Researcher: The target is a DUF4255 domain-containing protein.

Target sequence: MNRIALLEALRDYTKETVADLIMPTRQQKGDPEGGQRAADVHLMRLPDSSSATKKAPYIIHQLITGQDIQEPRQHVSSSVSIRSICCVYHPDEEEGALLLLNLMERLRIRLLKDVVIAGQFELDLEAGLETLIYPDDTAPYYAGELLSTWKLPAVEREVRQWL

Starting minibinder sequence: SKNEEVIKILENLLEEIEDAIEENDESISEKVYDEMFEIVKKYFEDEYSKEVYLAFIKKFRRKKKSLNHLKLLALSILDIVEMAN

Predicted structure:
């Protein structure tokens, strides 16, 4: 089962994709000079669940569903759905909305272009790649999500039986 | 190629915006909006990106956003063009 490997590959892929999009952070007591960085990429949850807003900008990839199907005379077919939550901070509302769009579009466009990551995980475009921008008044934080479905490598258990 | 052409157009537009910011010359804003609109309309092949970026241009124009905001919008448009390449 390669679900964990997919999540780790997607984290590394996402980090590379967004590494040069430098975004504001909300300055807090003791913060280093700068007040800006690229988004952090996390799996399943934020490292400190006490305050998600302190961690913006971030992307979180969450495994939502997994499915293993064996049709007659076929290998097991495995797929997973992943929700990628994107959150940014910006003191200006219009700039914040644009920044969120830019972050999400970087990931969406590159996923649509590459389709396969880590040489083995294939984006299932027949299932679709859905974008949702959360419609709320959460200024100065802006959030949305991508929903993606992935095909996992087949298991080759039957090869050993032919000998 | 069209991608090399549009990248050059956007880079020249960004230089014009930066010069106007340094001179504190807001008079070019309408020209900048017209150019960004035509670039997105003509060169964006992805219908989702085209639709949302045209909406942002219209919104910024309606709200009379500053040259600094226009610079950010032009940079975002350039980023999308480069990412799609």
């Amino acid at each position: 089962m390669n679900r964990i490997a997919l999540l780790e590959a997607l984290r590394d892929y996402t980090k590379e994709t967004v590494a040069d999009l430098i975004m504001p952070t909300r300055q807090q007591k003791g913060d280093p000079e700068g007040g800006q960085r690229a988004a952090d990429v996390h799996l399943m949850r934020l490292p400190d669940s006490s305050s998600a807003t302190k961690k913006a900008p971030y992307i979180i990839h969450q495994l939502i569903t997994g499915q293993d199907i064996q049709e007659p005379r076929q290998h097991v077919s495995s797929s997973v759905s992943i929700r990628s939550i994107c959150c940014v901070y910006h003191p200006d509302e219009e700039e914040g909305a644009l920044l969120l769009l830019n972050l999400m579009e970087r990931l969406r466009i590159r996923l649509l272009k590459d389709v396969v990551i880590a040489g083995q995980f294939e984006l299932d475009l027949e299932a679709g790649l859905e974008t949702l921008i959360y419609p709320d008044d959460t200024a100065p934080y802006y959030a949305g999500e991508l929903l993606s479905t992935w095909k996992l490598p087949a298991v080759e258990r039957e090869v050993r039986q032919w000998l | 190629s069209k991608n090399e052409e549009v990248i050059k157009i956007l880079e020249n537009l960004l230089e014009e915006i930066e010069d106007a910011i340094e001179e504190n010359d807001e008079s070019i804003s309408e020209k900048v909006y017209d150019e960004m609109f035509e670039i997105v309309k003509k060169y964006f092949e992805d219908e989702y990106s085209k639709e949302v970026y045209l909406a942002f241009i219209k919104k910024f124009r309606r709200k009379k956003k500053s040259l600094n905001h226009l610079k950010l919008l032009a940079l975002s448009i350039l980023d999308i063009v480069e990412m799609a390449n």

All structures and effects of sequence changes discussed here come from computational prediction, not measurement.

The first trial is D46Y. The binder's D46 sits in a loop, forming a salt bridge with the target's R108 while lying near the like-charged E105. What does this mutation do to binding?

Modeller: It is predicted to impair binding severely, and the variant has no reliable docked position. Tyrosine removes the repulsion with E105 but also gives up the salt bridge and adds bulk, which probably costs much more than it saves.

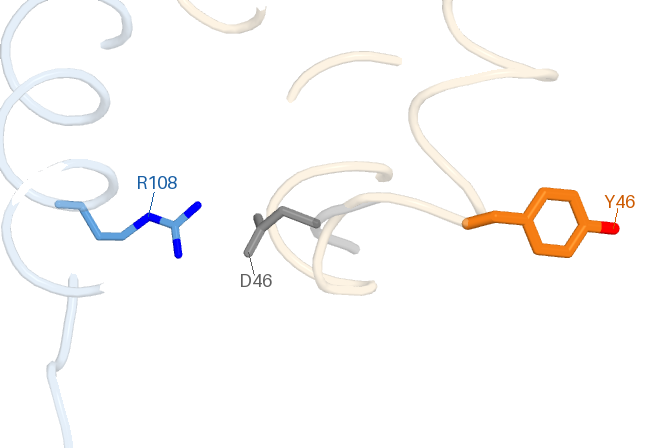
D46Y beside the target's R108, with the variant laid onto the earlier design's pose, the old side chain gray, the new one orange and target residues blue. Here and below, any dashes link polar atoms that lie close in one sampled model; a bond that most other predictions lack is treated as absent in the text.

Researcher: L73, in the binder's helix 4, rests against the target's L98. Does L73I make the association less stable?

Modeller: No, predicted stability is about the same. Isoleucine only grazes L98, and the binder also loses the packing of S76 against L98 and of M83 against the target's I109. These contacts seem to have some slack. The starting design stays.

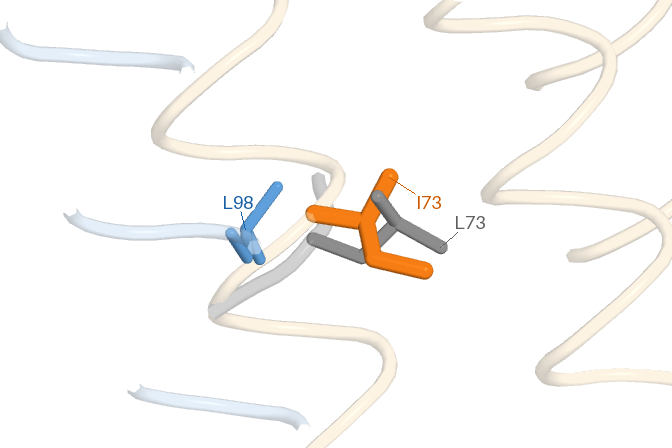
L73I with the target's L98.

Researcher: S49, in the binder's helix 3, hydrogen-bonds to the target's E105 and R108. What would you anticipate from S49N?

Modeller: A steep decline in predicted binding, with no dependable placement on the target. Asparagine can form hydrogen bonds too, but its longer side chain probably cannot fit where the small serine hydroxyl reaches both partners.

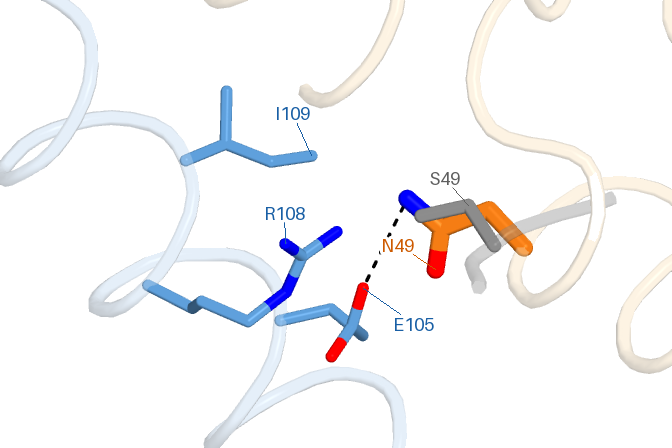
S49N with the target's E105, R108 and I109.

Researcher: The binder's L72, in helix 4, lies against the target's E95. Is binding gained or reduced with L72R?

Modeller: Gained, according to the prediction, so L72R joins the best design so far. Arginine keeps the packing and adds a salt bridge to E95. The binder's H69 switches its hydrogen bond from E95 to the target's D92, while the binder's K63 stops packing against the target's E94. The charge pairing may help, though the rearrangement could matter too.

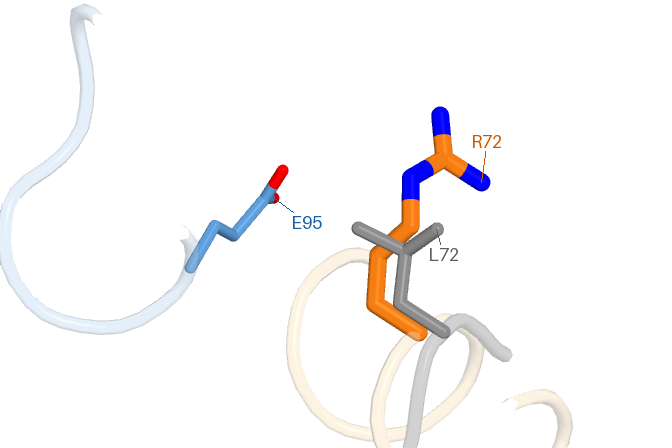
L72R with the target's E95.

Researcher: I80, in the binder's helix 4, presses on the target's E105 and I109. Judge I80T: does binding drop?

Modeller: Yes, predicted binding drops sharply, and no convincing complex emerges. Threonine is branched like isoleucine but smaller and polar, so it likely covers I109 and the carbon stem of E105 poorly.

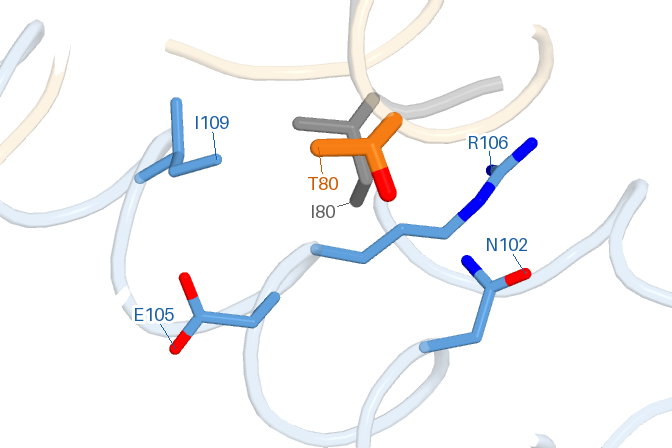
I80T, laid onto the earlier design's pose, with the target's N102, E105, R106 and I109.

Researcher: The binder's F60, in helix 3, leans on the target's E94. Explain what F60N does to binding.

Modeller: It leaves predicted binding essentially unchanged and is not kept. Asparagine makes no lasting contact with the target. The binder's H69 now packs against E94 and moves its hydrogen bond from D92 back to E95. Either the phenylalanine contributes little or H69 makes up for it.

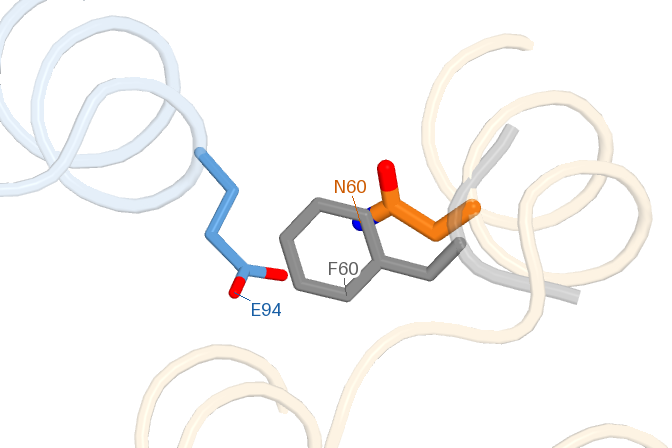
F60N with the target's E94.

Researcher: D79, in the binder's helix 4, hydrogen-bonds to the target's N102 and forms a salt bridge with its R106. Does D79I destabilize the association?

Modeller: Yes, the modelled association becomes far less stable, and the binder's placement is uncertain. An isoleucine side chain can make neither interaction, so it probably leaves these polar target residues without a partner.

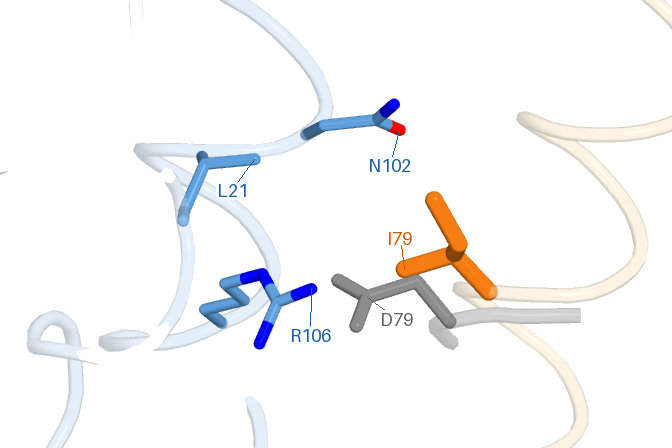
D79I with the target's L21, N102 and R106.

Researcher: Back to the binder's F60, which lies against the target's E94. What would you expect from F60W?

Modeller: A predicted improvement, and the best design so far now carries F60W/L72R. Tryptophan packs against both E94 and the target's L98, and hydrogen-bonds to E94. The binder's K59 also gains a salt bridge with E94. A larger ring bearing an NH donor seems well suited to a spot where an acid adjoins a hydrophobic patch.

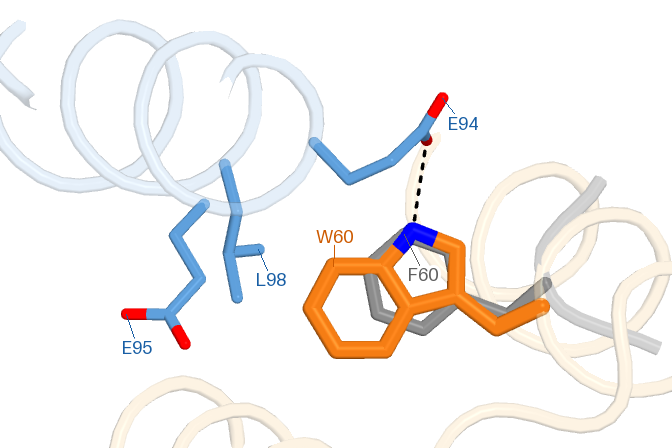
F60W with the target's E94, E95 and L98.

Researcher: The binder's R72 packs against the target's E95 and forms a salt bridge with it. Does R72V gain binding or reduce it?

Modeller: The prediction is a gain, making F60W/L72V, counted from the start, the best design so far. Valine still packs against E95 without the salt bridge, so that charge pair is dispensable here. The contacts do not explain the gain, though a compact side chain may fit more easily.

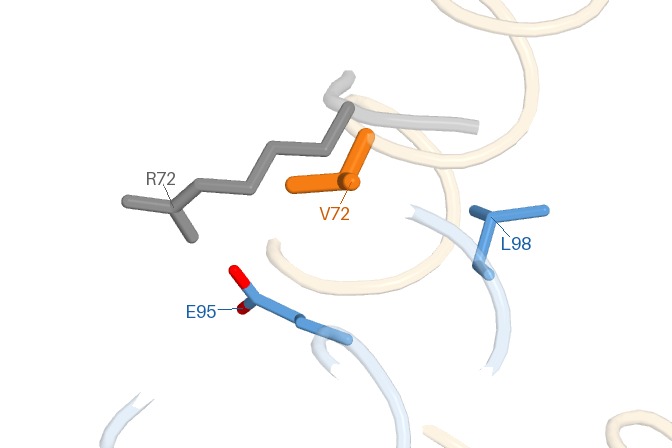
R72V with the target's E95 and L98.

Researcher: A84, at the end of the binder's helix 4, just brushes the target's I109 and K113. Does binding drop with A84V?

Modeller: Yes, it drops a long way in the prediction. The valine makes a backbone hydrogen bond to K113, which does not account for the loss. Its branched side chain might crowd this edge or favor the helix less than alanine does.

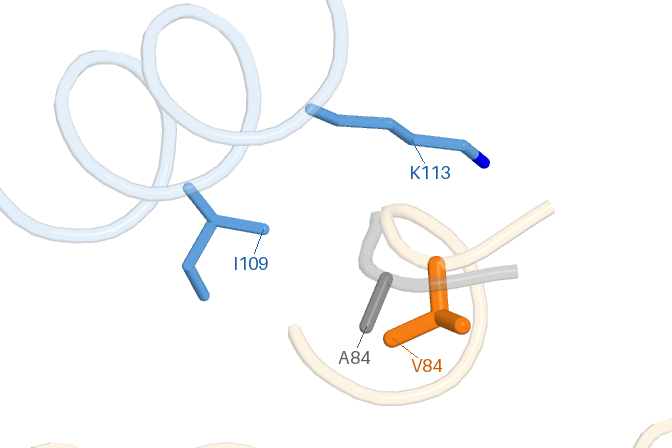
A84V with the target's I109 and K113.

Researcher: N12, in the binder's helix 1, has no persistent contact with the target. What does N12E do?

Modeller: Computed binding is about unchanged, and the mutation is not carried forward. Glutamate also stays clear of the target, so the added charge presumably has little to act on.

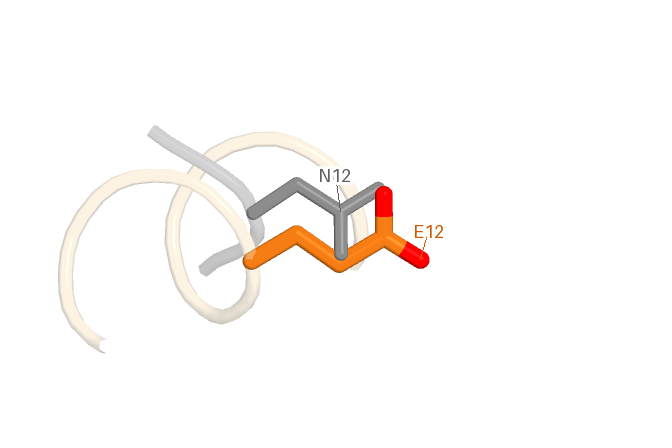
N12E, with no target residue close enough to be drawn.

Researcher: Y48, in the binder's helix 3, lies across the target's E105, R108 and T131. Is the association less stable with Y48Q?

Modeller: Yes, it is predicted to be less stable. Glutamine packs only against R108. The broad aromatic ring apparently spans a surface that a narrow, flexible side chain cannot cover.

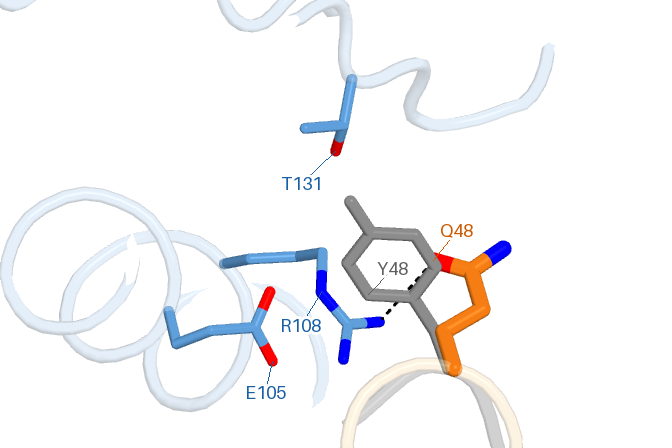
Y48Q with the target's E105, R108 and T131.

Researcher: The binder's W60 hydrogen-bonds to the target's E94 and packs against E94 and L98. What do you anticipate for W60R?

Modeller: A large predicted decline. Arginine hydrogen-bonds to the backbone of E94 and forms a salt bridge with the target's E95, but the packing is gone. Matching the local charge seems a poor substitute for the ring's fit.

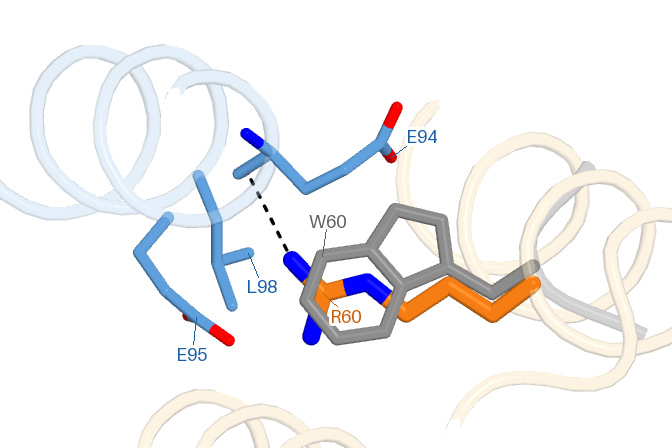
W60R with the target's E94, E95 and L98.

Researcher: M83, in the binder's helix 4, nestles against the target's R106, I109 and R110. Is binding gained or reduced with M83E?

Modeller: Greatly reduced, by the prediction. Glutamate still packs against R106 and I109 and even forms a salt bridge with R110. A plausible reason for the loss is that I109 and the arginine stems make a nonpolar pocket, where shielding a carboxylate from water is costly.

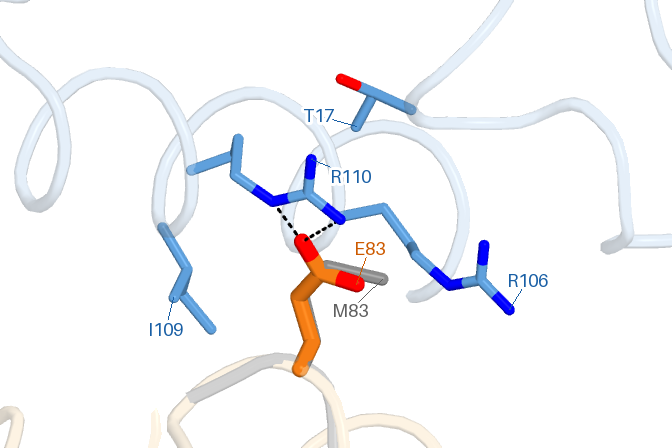
M83E with the target's T17, R106, I109 and R110.

Researcher: The binder's V72 sits against the target's E95. Judge V72A: does binding fall?

Modeller: Yes, modelled binding falls. Alanine still touches E95, but presumably fills less of the space. Since valine is also favored over the longer arginine, which is favored over leucine, a particular shape may matter more here than size or charge alone.

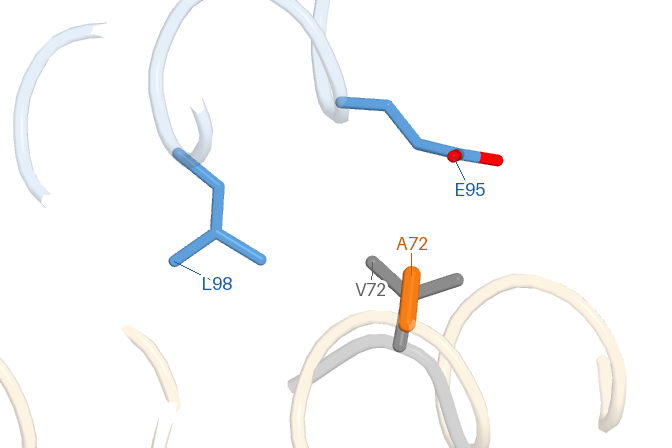
V72A with the target's E95 and L98.

Researcher: Take the binder's W60 again, with its hydrogen bond to the target's E94 and its packing on E94 and L98. Explain the effect of W60F, which restores the starting residue.

Modeller: It is predicted to impair binding. The binder shifts on the target, and phenylalanine holds no stable contact. The binder's Y48 leaves the target's T131, and its K59 loses the salt bridge to E94. This suggests that tryptophan's reach and hydrogen bond help hold the whole binder in place.

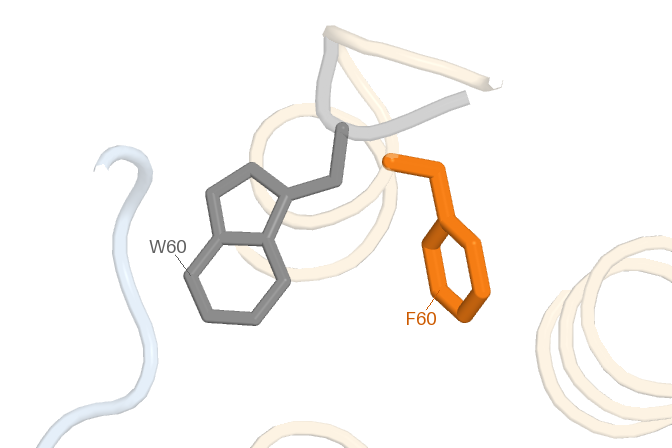
W60F, with the old binder laid onto the new pose and no target residue close enough to be drawn.

Researcher: F56, in the binder's helix 3, covers the target's A97, L98 and L101. Does F56I make the association less stable?

Modeller: Yes, much less stable in the prediction. Isoleucine only skims L98 and L101 and no longer reaches A97. Being hydrophobic is apparently not enough, and this patch seems to need the ring's length and breadth.

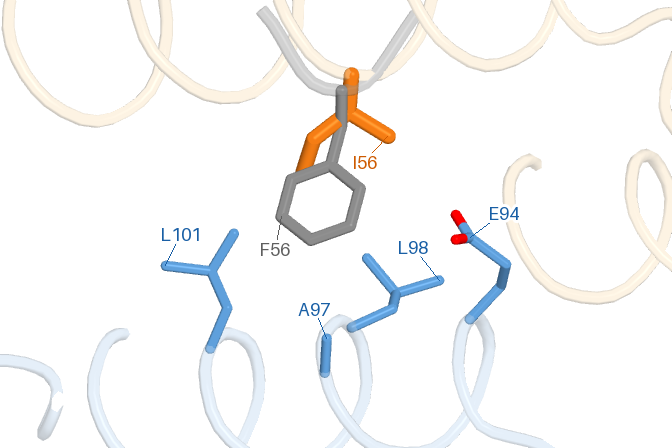
F56I with the target's E94, A97, L98 and L101.

Researcher: Which design comes out best overall?

Modeller: The one carrying F60W/L72V. It is predicted to bind far better than the starting design, with a confidently modelled interface.

Its sequence is: SKNEEVIKILENLLEEIEDAIEENDESISEKVYDEMFEIVKKYFEDEYSKEVYLAFIKKWRRKKKSLNHLKVLALSILDIVEMAN

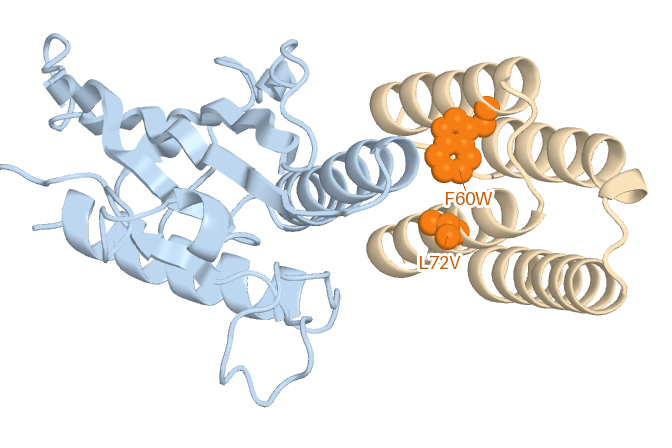
The whole final complex, with the target pale blue, the binder pale orange and the side chains that differ from the start as orange spheres.

Researcher: So what does this target want from a binder?

Modeller: The predictions favor binder helices 3 and 4 lying along the target's helical surface from E94 to R110. The hydrophobic patch of A97, L98 and L101 favors a broad ring at binder position 56, supported by V52, Y53 and L73. At the acidic end, tryptophan at 60 both packs against and hydrogen-bonds to the target's E94, and a compact valine at 72 suits E95.

At the other end, the predictions favor nonpolar I80 and M83 on the binder against the target's I109, an aromatic Y48 reaching T131, and a small A84. They also favor short polar binder side chains in specific places: D46 for the target's R108, S49 for E105 and R108, and D79 for N102 and R106.

They argue against replacing those polar residues with bulkier ones, shrinking the rings at 48, 56 and 60, or putting polar groups at 80 and 83. A new salt bridge is no guarantee either, since those at binder positions 60 and 83 come with large predicted losses when they replace well-packed side chains.